Side-chain replacements in a minibinder for a Robiginitalea putative general stress protein

The target was a putative general stress protein from Robiginitalea, or possibly one domain of it: MGIANMFGNLFGSGDNTEGESRGGFPWNNLEDPEGEALFNAVAEGGLQVVFKHSNSCGISRIMLGRFQGLWPAGAAEFFLIDVKRNRPLSDLVAGRFGCTHQSPQVLVIRDGELVAHASHGAIESLDPEEFPVG

The starting design was a helical minibinder of 77 residues: NFNIDDLNESERAFYEKHRDEMDETRKILLKILDKIEDEKEREKFRRDAIGDFRHILEQQALDGLEFLRKEFKKLLQ

In silico complex, binder last:
Amino acid sequence: MGIANMFGNLFGSGDNTEGESRGGFPWNNLEDPEGEALFNAVAEGGLQVVFKHSNSCGISRIMLGRFQGLWPAGAAEFFLIDVKRNRPLSDLVAGRFGCTHQSPQVLVIRDGELVAHASHGAIESLDPEEFPVG
Amino acid sequence: NFNIDDLNESERAFYEKHRDEMDETRKILLKILDKIEDEKEREKFRRDAIGDFRHILEQQALDGLEFLRKEFKKLLQ
Repeated sequence: MGIANMFGNLFGSGDNTEGESRGGFPWNNLEDPEGEALFNAVAEGGLQVVFKHSNSCGISRIMLGRFQGLWPAGAAEFFLIDVKRNRPLSDLVAGRFGCTHQSPQVLVIRDGELVAHASHGAIESLDPEEFPVG
Repeated sequence: NFNIDDLNESERAFYEKHRDEMDETRKILLKILDKIEDEKEREKFRRDAIGDFRHILEQQALDGLEFLRKEFKKLLQ
């Protein structure tokens, strides 16, 4: 059993025994610097969750995997920003919601307002039950 | 393997303020790397860890450093 396998999600096969958090999680990947899908959703209200991710960072990959295991797929509209490829959007989001850019970082937005955020290890302390859809 | 002379002023100040934690975490990383036999896996782990240190320094993220150290210690247990 190699130490690299203990990180679980460092390679694409990242097998877990049930697979429910891999490949099927409903990320809206934001590739445009304007974040049109995100801000249109925010303008319509409801609950949006933004995950700022860096694939070159072990902490980010660990926390992305843990987030996907903790948050139900239907709990919110989920948006993913690759901060290496789309730093302009990450900075725009930081300015819009008054939340300094970090990665990994989660922002929880309800009815157009930032109601929670967490970075690094604190991401696993965000409880999806505190942000019910209805 | 960080060259302190390459850090900007704020990154250097963070490093010096938390030098014991930075140095401990780097020592643990070296022990982990010594246990990874496959060269490809070892180099990927090294690159990921360097990325982590760069993000911690850029973000002044003490909580990120503490998290990284805790996760690295788990790997050695």

The site included a hydrophobic helix near the target's N terminus (Ile3 to Phe11), a stretch running from Cys57 along a helix to Arg66, and polar loops bearing Gln102, Ser103 and His120. The binder faced it mainly with helices 2 and 3. All structures and effects on binding described here were inferred by computation, and none was observed experimentally.

The first mutant, Asp48→Gly, removed a side chain in binder helix 2 that formed a salt bridge with target Arg61. Predicted binding was weaker than for the starting design, and the binder could not be placed reliably. Loss of the charge pair was a likely cause.

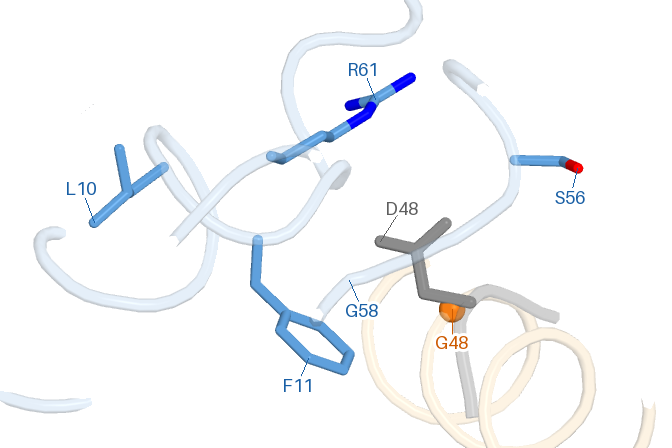
Binder Asp48→Gly near target Gly58 and Arg61, with the old side chain gray, the new residue orange and the target blue. These views use one predicted model apiece and draw its polar contacts as dashes; the text goes by what most predictions agree on, which may be fewer bonds.

In Gln59→Asn/Leu75→Ser, the original glutamine lay against target Gln102 and hydrogen-bonded to Ser103 and His120, while the leucine touched target Met6. The mutant ranked worse and gave no dependable model. The shorter amide may have fallen short of its partners, or serine may have suited the methionine poorly.

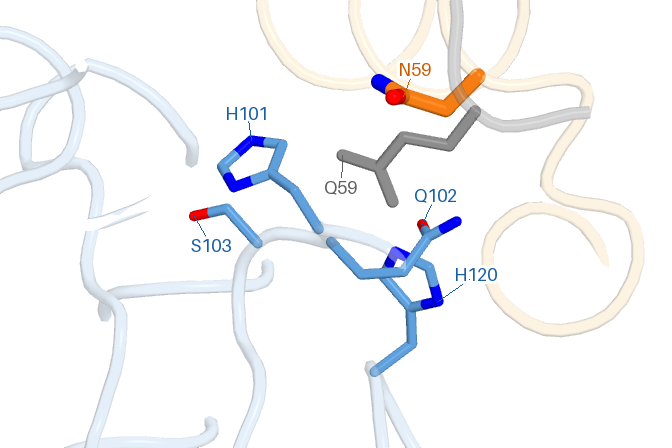
Binder Gln59→Asn beside target Gln102, Ser103 and His120.

Asp52→Leu changed a helix 2 residue that rested against target Cys57 and hydrogen-bonded to the backbone of Gly58 and Ile59. Computed binding went down sharply, leaving the binder's position uncertain. The aspartate probably capped the exposed backbone NH groups at the start of the target helix, which leucine, though similar in size, cannot do.

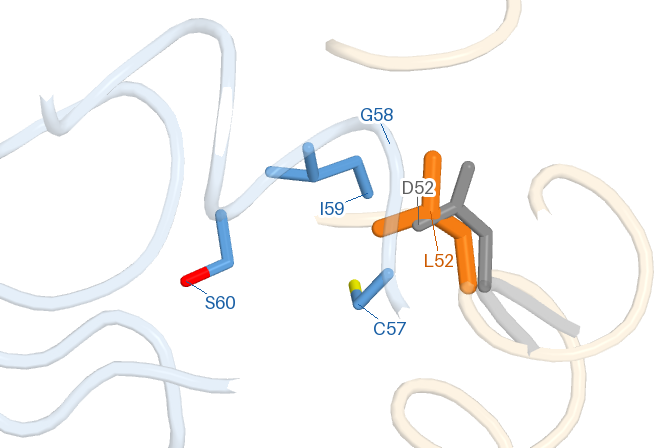
Binder Asp52→Leu, superimposed on the earlier design's pose, with target Cys57, Gly58 and Ile59.

Glu71→Tyr, in helix 3, replaced the salt-bridge partner of target Arg66. The modelled interface improved, and this mutant succeeded the starting design as the running best. The tyrosine lay against target Ile62, suggesting that covering this hydrophobic surface was worth more than the ion pair.

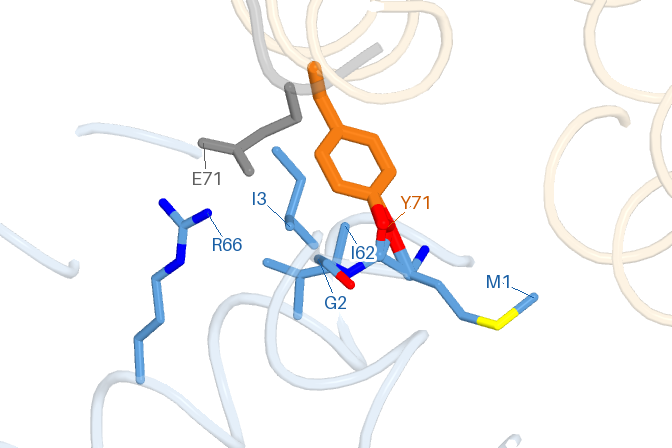
Binder Glu71→Tyr near target Ile62 and Arg66.

Leu68→Met altered a helix 3 contact with target Ile59. Predicted binding was essentially unchanged, and leucine was retained. Methionine touched the same isoleucine, so the two nonpolar side chains appeared to serve equally well.

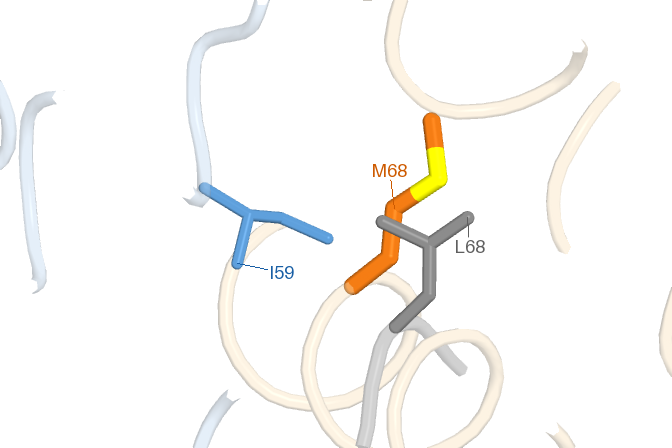
Binder Leu68→Met beside target Ile59.

Lys44→Phe/His55→Asn changed two positions in helix 2. The lysine sat near the like charge of target Arg61, and the histidine, in the running best, touched target Cys57 and hydrogen-bonded to Ser103. Predicted binding was much stronger, and both replacements were carried forward. Asparagine kept the histidine's contacts, while phenylalanine settled against target Phe11 and Arg61. Binder Ile36 and Glu41 also gained contacts with target Ile3 and Phe7, respectively, although binder Arg47 now approached the positive Arg61. Exchanging a repulsive charge for aromatic packing was a plausible explanation, but neither replacement was tested alone.

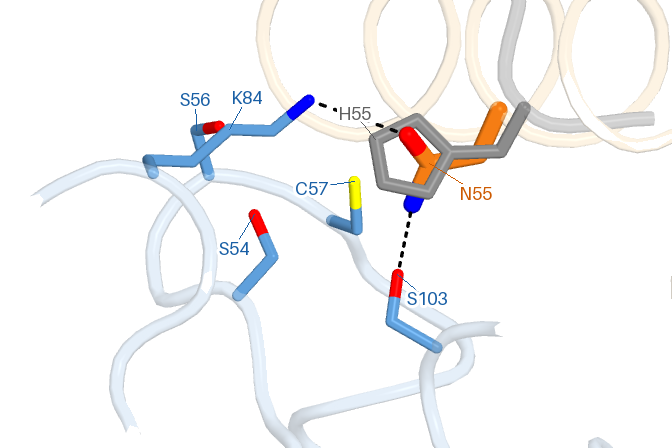
Binder His55→Asn among target Ser54, Cys57 and Ser103.

Asp48→Phe put a ring in place of the carboxylate that paired with target Arg61 and now also touched Cys57 and Gly58. This was computed to be highly unfavorable, and no trustworthy complex emerged. The ring could not complement the arginine's charge and may also have been too bulky.

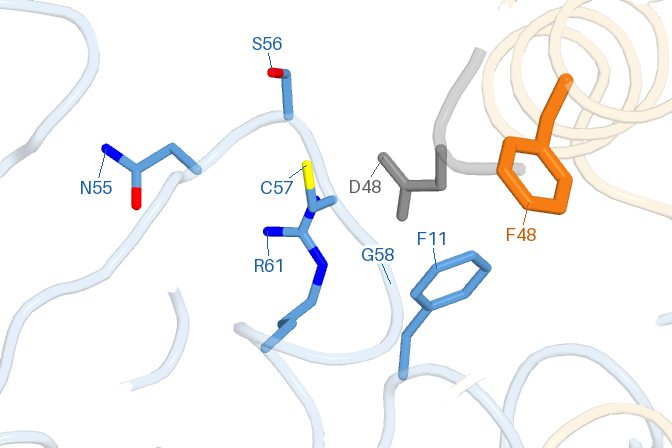
Binder Asp48→Phe, superimposed on the earlier design's pose, with target Cys57, Gly58 and Arg61.

In Phe44→Ile/Asn55→Lys, the outgoing ring contacted target Phe11 and Arg61, and the outgoing amide target Cys57 and Ser103. The modelled interface deteriorated greatly. Isoleucine only grazed Phe11, and lysine brushed its neighbors without bonding to Ser103. Binder Asp63 and Phe67 also lost their packing against target His120 and Ile62, respectively. Both new side chains seemed to fit poorly, though their effects could not be separated.

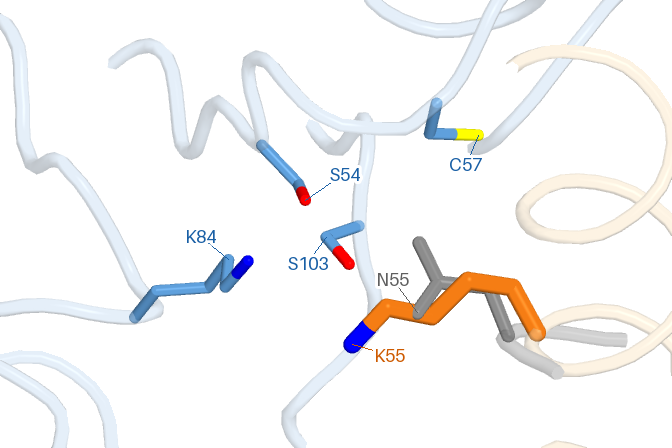
Binder Asn55→Lys among target Ser54, Cys57, Lys84 and Ser103.

Phe67→Tyr added a hydroxyl to a helix 3 ring lying among target Ile59, Ile62, Met63 and Gly121. The mutant ranked about the same, so phenylalanine stayed. Tyrosine gained a hydrogen bond to target Arg66 but gave up the Ile62 contact, and binder Arg47 was no longer close to target Arg61. The gains and the loss may have cancelled.

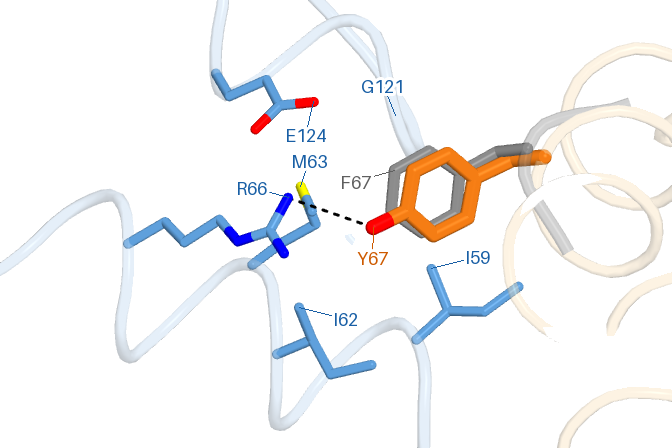
Binder Phe67→Tyr with target Ile59, Ile62, Met63 and Arg66.

Arg42→Trp replaced a helix 2 residue that only skimmed target Phe7. Predicted binding was far weaker, with no well-defined docking arrangement. The arginine's marginal contact did not explain so large an effect.

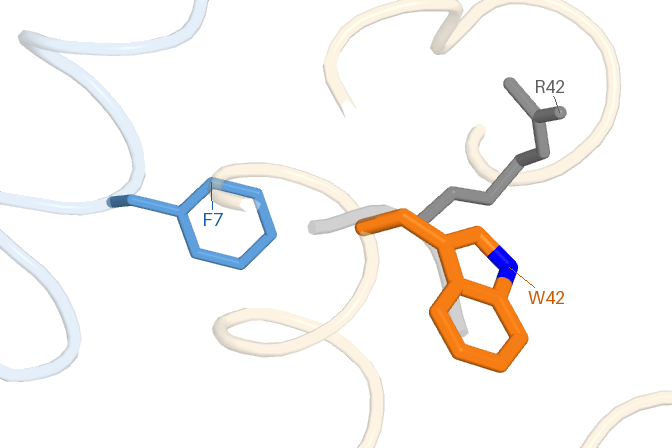
Binder Arg42→Trp, superimposed on the earlier design's pose, near target Phe7.

Phe45→Ile/Asn55→Gly exchanged a ring resting on target Phe7 and removed the amide that met target Cys57 and Ser103. Computed binding went down. Isoleucine still reached Phe7, and other contacts along that target helix were rearranged. Glycine made no lasting contact, and binder Gln59 lost a hydrogen bond to target Ser103. A weakened polar network was a likely contributor, though the isoleucine could not be ruled out.

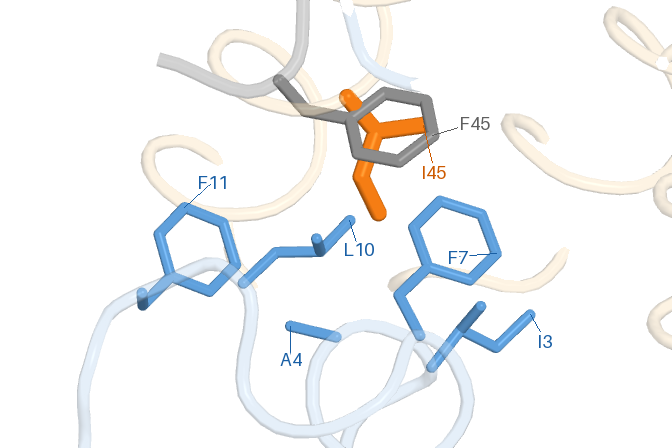
Binder Phe45→Ile near target Phe7, Leu10 and Phe11.

Arg42→Phe again altered the arginine at the fringe of target Phe7. The mutant ranked far worse. The ring found no consistent partner, while binder Asn55 and Asp63 lost their packing against target Cys57 and His120, respectively. Since both aromatic replacements fared badly, the arginine may have supported the binder's own structure or orientation.

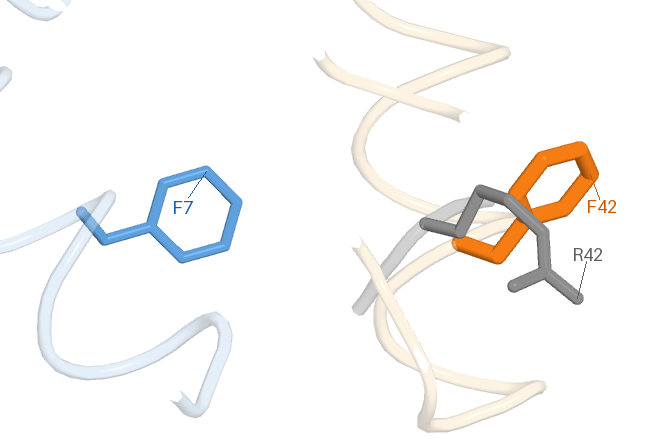
Binder Arg42→Phe near target Phe7.

Gln59→Ser/Phe67→Leu shortened both the hydrogen-bonding partner of target Ser103 and His120 and the side chain covering target Ile59, Ile62, Met63 and Gly121. The pair was computed to be strongly unfavorable, and its contacts could not be assigned reliably. Insufficient reach at binder position 59 would also fit the earlier asparagine mutant, but each of these mutants carried a second replacement.

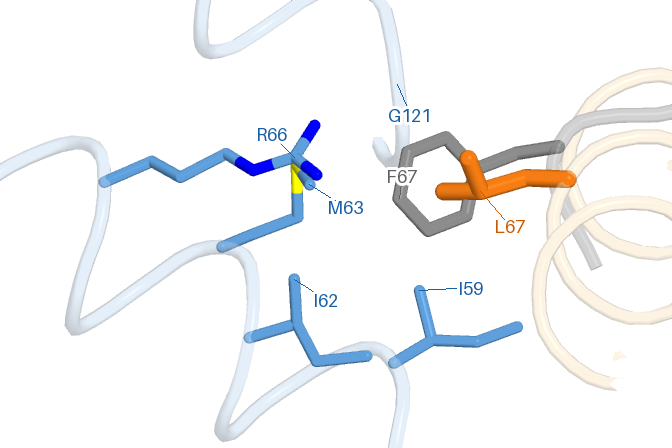
Binder Phe67→Leu with target Ile59, Ile62, Met63 and Gly121.

Asp48→Pro replaced the acid beside target Cys57, Gly58 and Arg61. Computed binding fell steeply, and the binding geometry was unresolved. Besides removing the salt bridge, proline, which lacks a backbone NH, may have distorted helix 2.

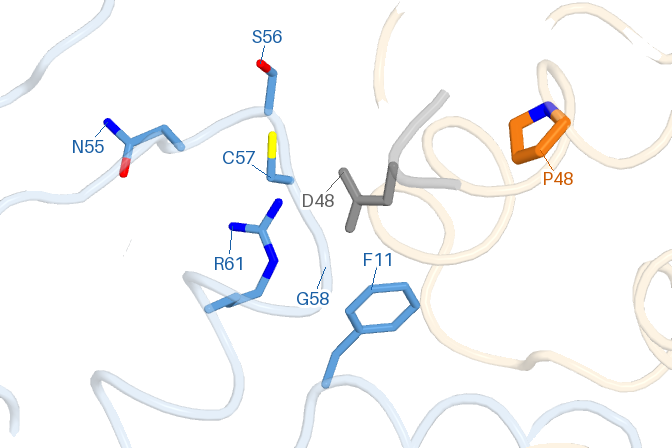
Binder Asp48→Pro, superimposed on the earlier design's pose, with target Cys57, Gly58 and Arg61.

Asp48→Leu/Tyr71→Phe made the partner of target Arg61 nonpolar and took the hydroxyl from the ring on target Ile62. Predicted binding was much weaker, with no credible placement of the binder. The leucine was the likelier cause, as every other replacement of binder Asp48 had also been unfavorable. The value of the hydroxyl remained unknown.

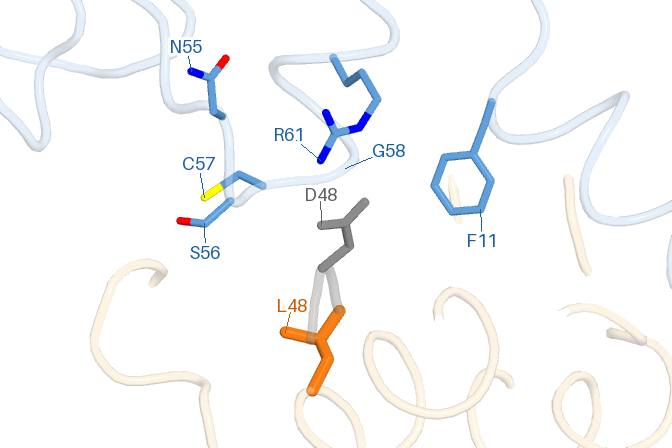
Binder Asp48→Leu, superimposed on the earlier design's pose, with target Cys57, Gly58 and Arg61.

Gly64→Ala added a methyl group where helix 3 made only glancing contact with target Ile59 and His120. Computed binding went up, making this mutant the running best. Alanine rested against His120, probably filling a small gap, and its greater helix propensity may also have helped.

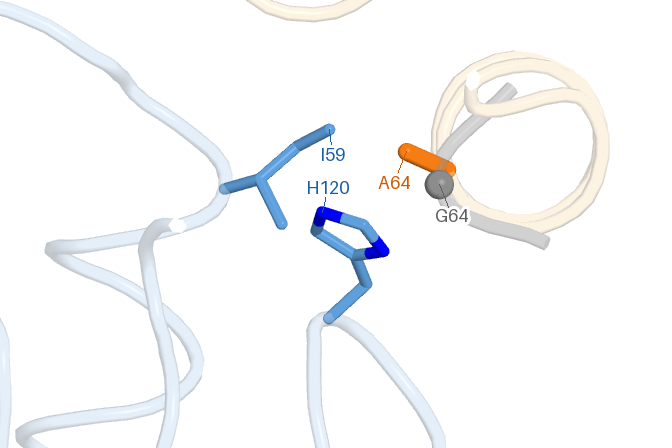
Binder Gly64→Ala beside target Ile59 and His120.

In Phe44→Tyr/Arg47→Trp, the outgoing phenylalanine touched target Leu10, Phe11 and Arg61. The arginine hydrogen-bonded to the backbone of target Asn55 while lying near the like charge of Arg61. The modelled interface deteriorated. Tyrosine kept only the Phe11 contact, and tryptophan merely brushed target Ser56. The lost packing and hydrogen bond apparently outweighed any relief of repulsion.

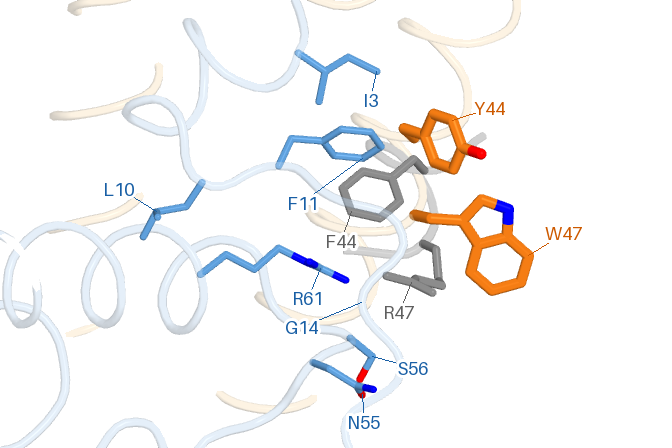
Binder Phe44→Tyr/Arg47→Trp with target Leu10, Phe11, Asn55, Ser56 and Arg61.

The best design overall carried Lys44→Phe/His55→Asn/Gly64→Ala/Glu71→Tyr. It ranked far better than the starting design, and its interface was predicted with confidence.

Its sequence was: NFNIDDLNESERAFYEKHRDEMDETRKILLKILDKIEDEKEREFFRRDAIGDFRNILEQQALDALEFLRKYFKKLLQ

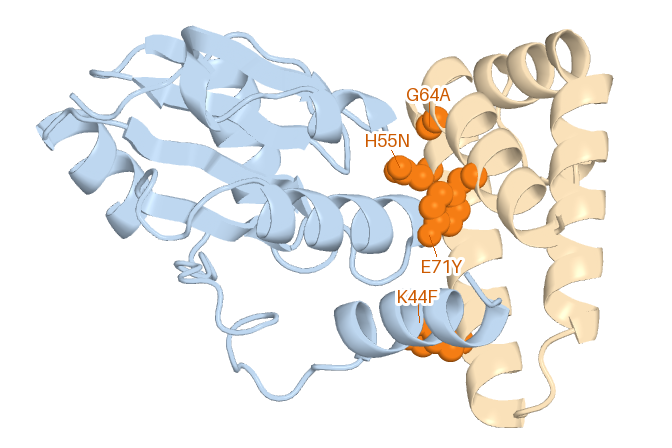
The whole final complex, with the target pale blue, the binder pale orange and the side chains that differ from the start as orange spheres.

Taken together, the predictions favored a polar center flanked by hydrophobic packing. At the center, binder Asp48 paired with target Arg61, binder Asp52 met the backbone of target Gly58 and Ile59, and the amides of binder Asn55 and Gln59 bonded to target Ser103. On one flank, binder Phe44 and Phe45 covered target Phe7, Leu10 and Phe11. On the other, the favored binder residues were alanine at 64 against target His120, phenylalanine or tyrosine at 67 and leucine or methionine at 68 over target Ile59, and tyrosine at 71 on target Ile62.

The predictions disfavored removing the acid at binder position 48 or 52 and exchanging binder Arg42 for an aromatic residue. On the less certain evidence of paired replacements, they also argued against lysine at 44, next to target Arg61, against lysine or glycine at 55, and against a side chain shorter than glutamine at 59.